Client: Which surface of this phage tail assembly protein does the nanobody cover?

The target is MIKELVLKKPIMAHNEKLYVLELREPSYDEIEAIGFPFTVSGDGGVRLDSSVALKYIPVLAGIPRSSAAQLAKLDIFKACMLILNFFTRSETEEDSESGSTHRILLANKSPGAPAGGDIRFSGAGVGGCPYQ

The starting nanobody is EVQLLESGGGEVQPGGSLRLSCAASGFTLKRYRMSWYRQAPGKQREWVSVIYVLGSIDYAESVKGRFTISRDNAKNTLYLQMSSLRAEDTAVYYCAKRSLRPGVDYEHSELYWGQGTLVTVKP

Structure prediction before any mutation:
């Protein structure tokens, strides 16, 4: 499965200008090496673990870390959320969107990561537009 | 095993149109990011257009509005419809496939090329 993120501004990777970040599903070995990009609270809520999610970006996009460093802040946040969705949606649904009502704990954590509830969201308040 | 075969190049007058084709074999085209590049004599190869796996499309500014990338998944073929051609569009056009390798080695991303097809826009 591939998830797409249309970038706010293009980045350079492998001497190529990219306008879209394509994120593939992580493999078992990658999950073993990097870990889960979330934590689960005592009430069953899912919280983005941004330090882990950031590590997935260059790996799943197939770009050098220096290319990932070119991403706009909003694109970084959106990429992290798409990465989280690999664990909260794809795993519970296999290939069926209509079956999503059964859950891993996480199935209905929309819209996106909980805002302002977990300091692991570095810059959770940054999701606003600090640069207008 | 993996092969990309471009065709449809030729000579055309300014303002004319051509359609380039890239027949792919050895892989399923729709599963990969596919691009067109071009190289004019004495110049560096430059990116022209891309179609991403899920169908998003982008163009270099110099061709936007004049060129259209598309794919036919049943024929496993990539296309570049070129119109309003200009002298500066004269180049060898290449079809390219980008593969993402699974694993933790994010420094490797393979780009495969065809042999190219020549487009000449005569003055």
């Amino acid at each position: 499965m591939i998830k797409e993120l249309v970038l706010k501004k293009p980045i350079m990777a492998h001497n190529e200008k990219l306008y879209v970040l394509e994120l593939r599903e992580p493999s078992y070995d990658e999950i073993e090496a990097i870990g889960f990009p979330f934590t689960v609270s005592g009430d069953g809520g899912v919280r983005l673990d941004s330090s882990v999610a950031l590590k997935y970006i260059p790996v799943l996009a197939g770009i050098p870390r220096s290319s990932a460093a070119q991403l706009a802040k909003l694109d970084i946040f959106k990429a992290c959320m798409l990465i989280l969705n690999f664990f909260t949606r794809s795993e519970t649904e296999e290939d069926s969107e209509s079956g999503s009502t059964h859950r891993i704990l996480l199935a209905n954590k929309s819209p996106g990561a909980p805002a302002g509830g977990d300091i692991r969201f570095s810059g959770a308040g940054v999701g606003g537009c600090p640069y207008q | 095993e993996v092969q990309l075969l471009e065709s449809g190049g030729g000579e055309v007058q300014p303002g004319g149109s051509l359609r380039l084709s890239c027949a792919a074999s050895g892989f399923t085209l729709k599963r990969y990011r596919m691009s067109w590049y071009r190289q004019a004599p004495g110049k560096q190869r430059e990116w022209v257009s891309v179609i991403y796996v899920l169908g998003s499309i982008d163009y270099a500014e110099s061709v936007k509005g004049r060129f259209t990338i598309s794919r036919d998944n049943a024929k496993n073929t990539l296309y570049l419809q070129m119109s309003s051609l200009r002298a500066e569009d004269t180049a060898v056009y290449y079809c390219a496939k980008r593969s993402l390798r699974p694993g933790v080695d994010y420094e490797h991303s393979e780009l495969y090329w065809g042999q190219g097809t020549l487009v000449t826009v005569k003055p």

Consultant: A patch of strands, loops and helix. Structures and binding effects alike are computed, not measured, and may be mistaken. Numbering is sequential along each chain, not by an antibody scheme.

Client: Evaluate R101E/H108K: better binder, worse binder, or equivalent?

Consultant: Better, by prediction. The starting nanobody has no reliable placement, but this candidate does: in CDR3, Lys108 makes a backbone hydrogen bond to target His14, and Glu101 grazes target Arg24. Neither mutation can be credited alone. This becomes the baseline, the design we build on and compare against.

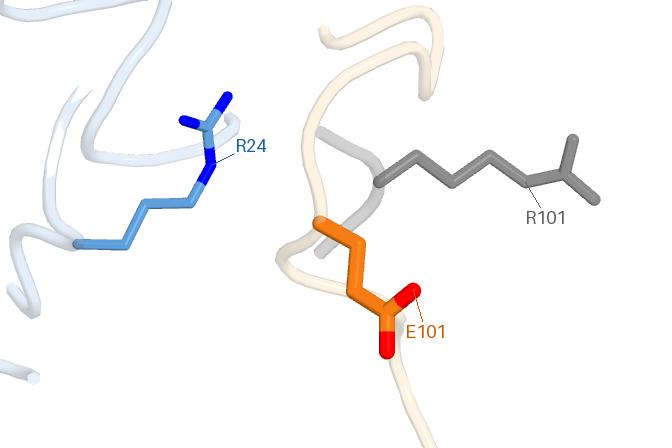
R101E beside target Arg24, with the old side chain gray, the new orange and the target's residues blue. These views use one predicted model apiece and draw its polar contacts as dashes; a bond that most other predictions lack is treated as absent in the text.

Client: Does R98L/L100W hurt binding?

Consultant: No, predicted binding is essentially unchanged, so the baseline stays. Binder position 98 trades target His14 and a Glu16 salt bridge for Gly62. The larger Trp100 reaches target Ile2, Glu22 and Leu23, while binder Arg33 switches its salt bridge from target Glu22 to Glu16. Gains and losses may cancel.

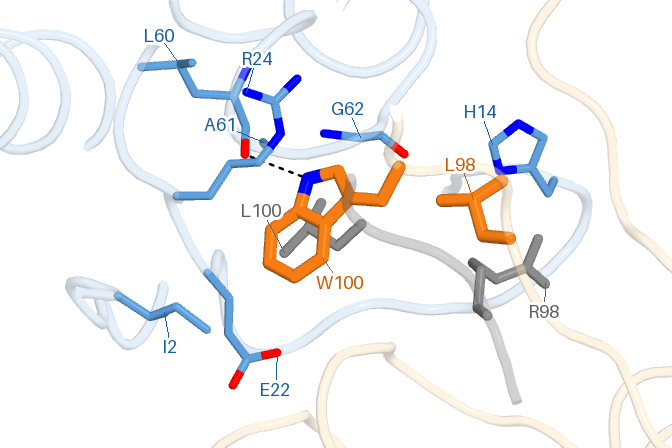
R98L/L100W near target His14, Glu22, Arg24 and Gly62.

Client: Classify the effect of E107D on binding: increased, decreased, or unchanged?

Consultant: Decreased, in the model. Binder Glu107 rests on target Pro64 and hydrogen-bonds to the Arg65 backbone; the shorter aspartate hardly reaches either. Binder Leu100 also loses target Arg24 and Ala61.

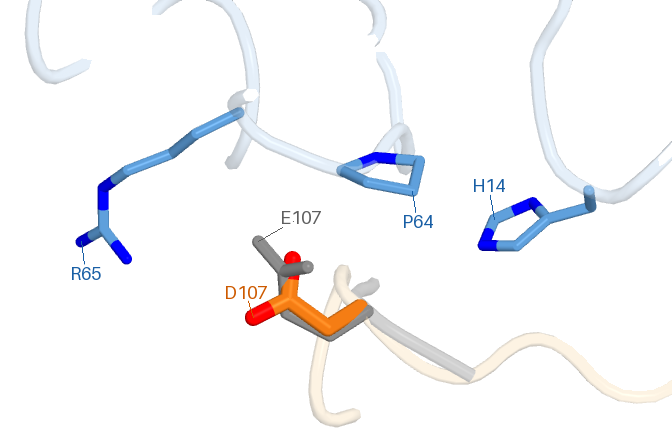
E107D near target His14, Pro64 and Arg65.

Client: True or false: E101R/V104I strengthens binding.

Consultant: False; predicted binding weakens, and the placement becomes uncertain. Restoring binder Arg101 near target Arg24 might cause repulsion. Binder Val104 has no lasting contact to lose, but its mutation could contribute too.

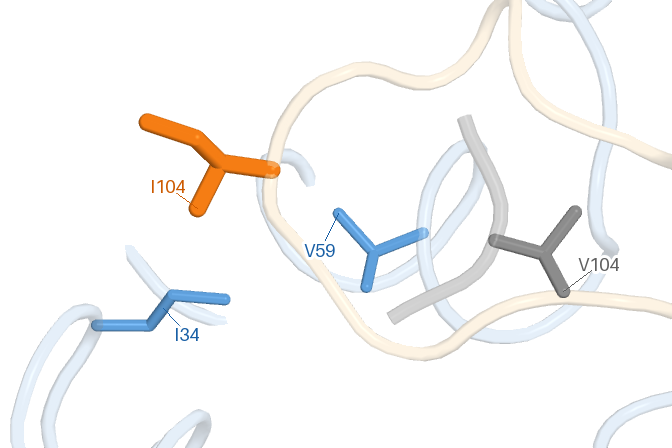
V104I overlaid on the baseline pose, with target Ile34 and Val59.

Client: Is Y52W/Y106F better, worse, or equivalent?

Consultant: Far worse, as computed, with no dependable pose. In the baseline, binder Tyr52 hydrogen-bonds to the target's Tyr19 backbone and lies against Val20 and Glu22. Binder Tyr106 nestles among target Pro58, Val59, Gly62, Ile63 and Pro64. Both replacements are aromatic, so perhaps ring shape or a missing hydroxyl matters.

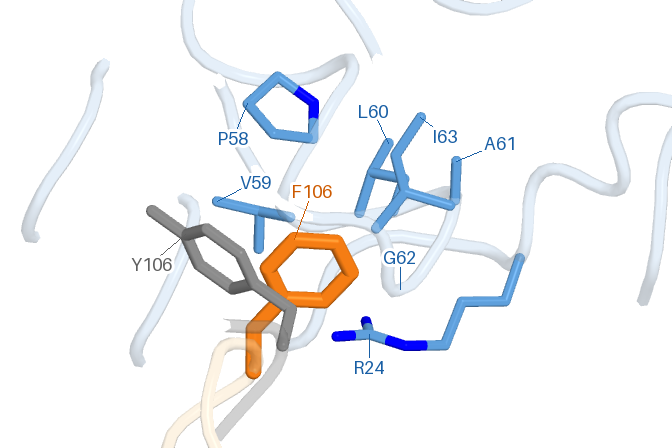
Y106F overlaid on the baseline pose, with target Pro58, Val59, Gly62 and Ile63.

Client: Does S56K/Y106L hurt binding?

Consultant: Yes, predicted binding falls sharply, and the candidate cannot be placed reliably. Ser56, in CDR2, hydrogen-bonds to target Glu4. Lysine may be too long there despite its complementary charge, or leucine may poorly fill the largely nonpolar patch under binder Tyr106.

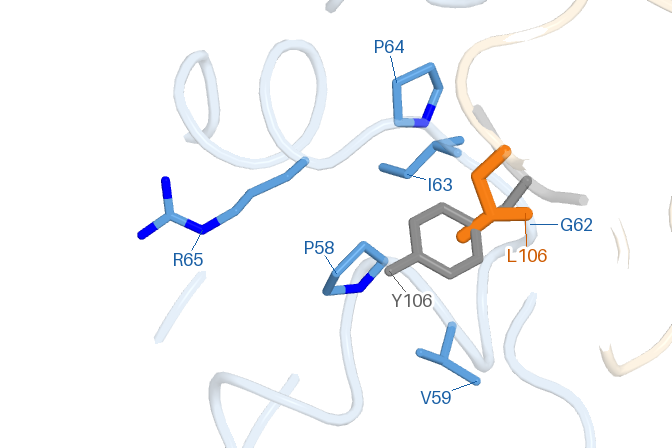
Y106L near target Val59, Gly62, Ile63 and Pro64.

Client: With S56T/E107D, is binding increased, decreased, or unchanged?

Consultant: Decreased, by prediction, with no trustworthy pose to inspect. Binder Ser56's bond to target Glu4 and binder Glu107's hold on target Pro64 and Arg65 are at stake. E107D is unfavorable alone, so threonine need not be responsible.

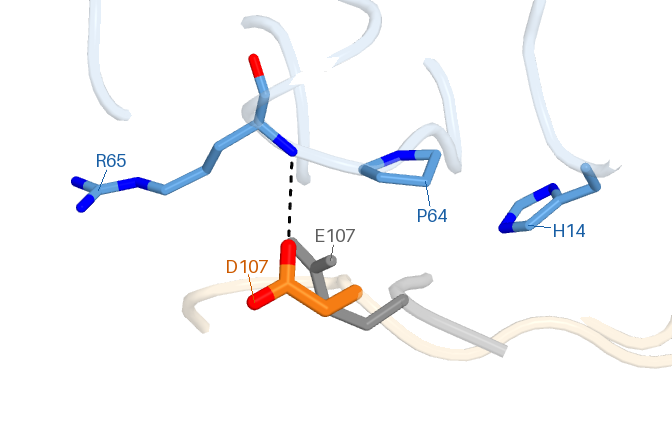
This candidate's E107D, with target His14, Pro64 and Arg65.

Client: True or false: Y52G strengthens binding.

Consultant: False; modelled binding gets far weaker, and no clear pose emerges. Glycine removes the ring lying against target Val20 and Glu22 and adds flexibility, which suggests that binder Tyr52 anchors CDR2.

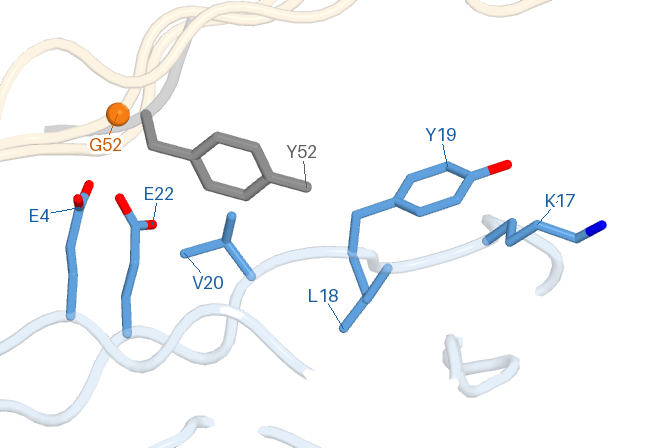
Y52G near target Tyr19, Val20 and Glu22.

Client: Evaluate R33K/S109Y: better, worse, or equivalent?

Consultant: Far worse, in the prediction, with the placement unresolved. Arg33 in CDR1 forms a salt bridge with target Glu22, and binder Ser109 sits against target His14. Lysine keeps the charge but may lack arginine's reach, while tyrosine may crowd the histidine.

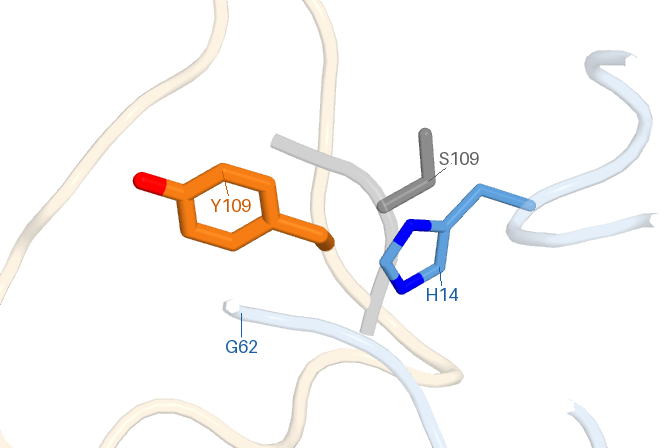
S109Y overlaid on the baseline pose, with target His14 and Gly62.

Client: Does R33Y hurt binding?

Consultant: Yes, the predicted loss is large, leaving no convincing pose. Neutral tyrosine cannot form the salt bridge to target Glu22. Alongside the lysine candidate, this suggests that arginine's charge matters, and possibly its shape.

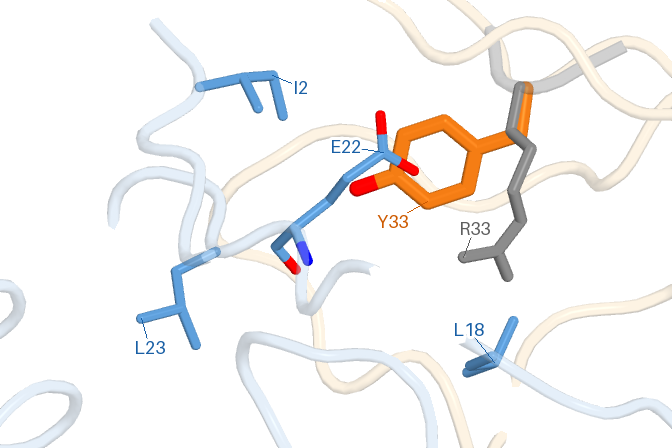
R33Y overlaid on the baseline pose, with target Leu18 and Glu22.

Client: Classify binding with D58Y/E107D: increased, decreased, or unchanged?

Consultant: Greatly increased, by prediction, making this the new baseline. Binder Asp58 touches target Tyr19; Tyr58 covers Val20 as well, plausibly because a ring suits that hydrophobic surface better than a charge. Binder Arg33 gains a salt bridge to target Glu16, and binder Leu100 moves from target Arg24 and Ala61 to Gly62. Binder Asp107 only brushes the target and is unfavorable alone, so D58Y appears responsible.

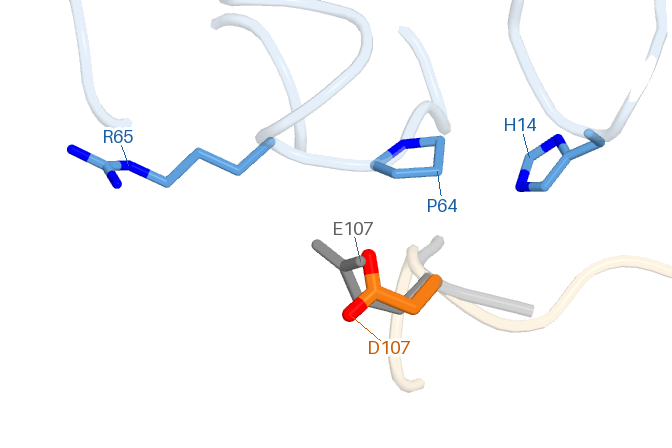
E107D in the D58Y/E107D candidate, with target His14, Pro64 and Arg65.

Client: True or false: Y52K/P102N strengthens binding.

Consultant: False; expected binding is far weaker, and the pose is undetermined. The binder loses its ring against target Val20 and Glu22, along with a proline that rests on target Arg24 and may stiffen CDR3. Either loss could matter.

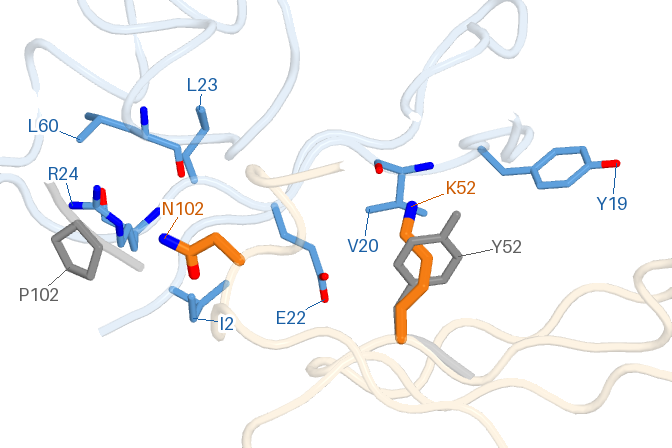
Y52K/P102N overlaid on the baseline pose, with target Val20, Glu22 and Arg24.

Client: Is L54Y a better binder, a worse one, or equivalent?

Consultant: Worse, as modelled. Binder Tyr54 keeps leucine's contact with target Glu4 and adds hydrogen bonds to it and the Ile2 backbone. However, binder Val53 loses its backbone bond and packing with target Glu22, and binder Ser56 loses its bond to Glu4. The larger ring may unseat its neighbors.

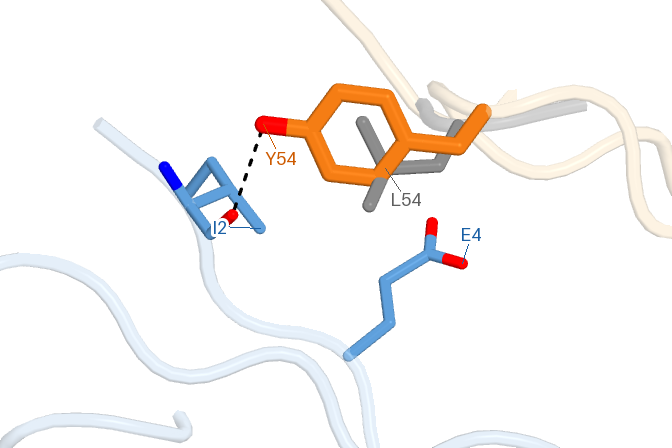
L54Y beside target Ile2 and Glu4.

Client: Does S56T hurt binding?

Consultant: No, it is predicted to help, and it joins the baseline. Threonine keeps the hydrogen bond to target Glu4 and also meets target Val20, probably through its extra methyl group, although binder Tyr58 gives up that valine.

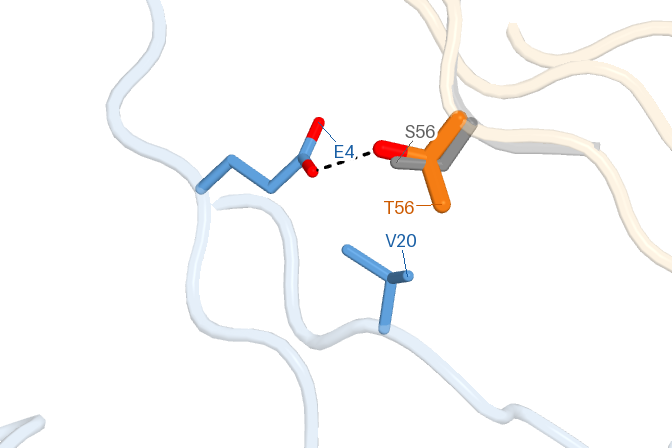
S56T beside target Glu4 and Val20.

Client: Does T56Y/R98M leave binding increased, decreased, or unchanged?

Consultant: Greatly decreased, by prediction, and the pose shifts. Binder Tyr56 touches target Val6 and Val20 but lacks the Glu4 bond. Neutral Met98 forfeits arginine's salt bridge to target Glu16 and hydrogen bond to the His14 backbone. Binder Arg33 also loses target Glu16 and Leu18. Both mutations may contribute.

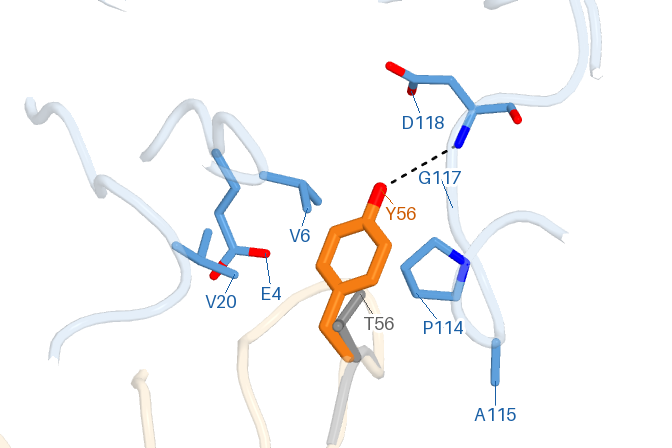
T56Y with the old binder overlaid on the new pose, showing target Glu4, Val6 and Val20.

Client: True or false: S35G/R98K strengthens binding.

Consultant: False; computed binding gets far weaker. Binder Lys98 merely skims target His14 and Gly62, without the Glu16 salt bridge, and binder Arg33 again loses target Glu16 and Leu18. Charge alone seems insufficient, though replacing binder Ser35, which only grazes Glu16, with glycine could also loosen the fold.

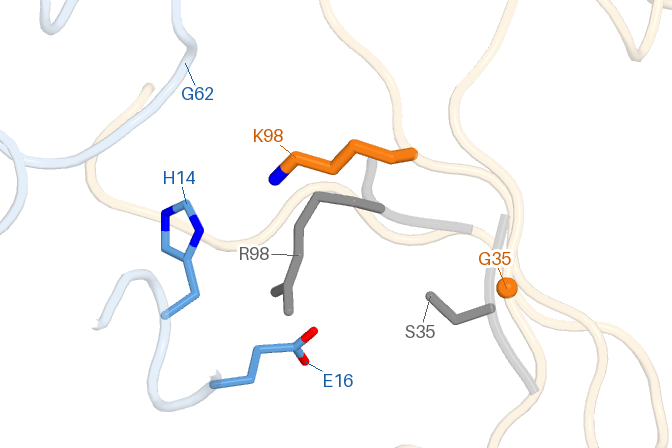
S35G/R98K near target His14, Glu16 and Gly62.

Client: Which design comes out best?

Consultant: The one carrying S56T/D58Y/R101E/E107D/H108K, predicted to bind far better than the start, with a confidently modelled interface.

Its sequence is EVQLLESGGGEVQPGGSLRLSCAASGFTLKRYRMSWYRQAPGKQREWVSVIYVLGTIYYAESVKGRFTISRDNAKNTLYLQMSSLRAEDTAVYYCAKRSLEPGVDYDKSELYWGQGTLVTVKP

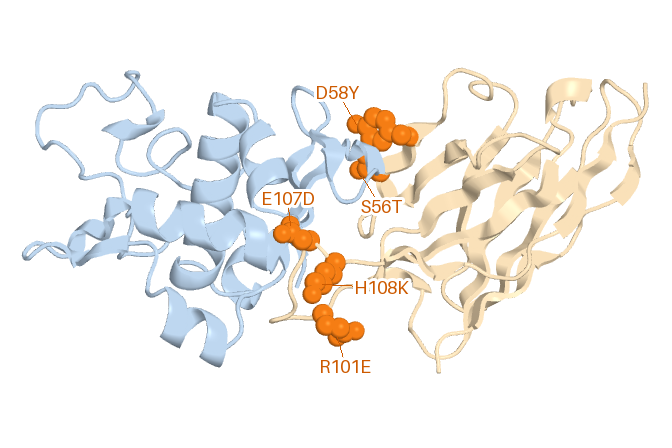
The final complex, target pale blue and binder pale orange, with side chains that differ from the start as orange spheres.

Client: What does this target want from a binder?

Consultant: The predictions favor arginines at binder positions 33 and 98, the first bridging target Glu16 and Glu22, the second holding target Glu16 and His14. In CDR2 they favor Tyr52 and Tyr58 over the target's Tyr19 and Val20 surface, and a small hydroxyl side chain at 56, preferably threonine, toward target Glu4. Binder Tyr106 covers target Val59, Gly62 and Ile63 and looks worth keeping, though it is only ever mutated alongside another position.

They disfavor removing the binder's ring at 52, adding bulk at 54, or shortening Glu107 by itself. Paired mutations also caution against large side chains at 56 and against treating lysine as interchangeable with arginine.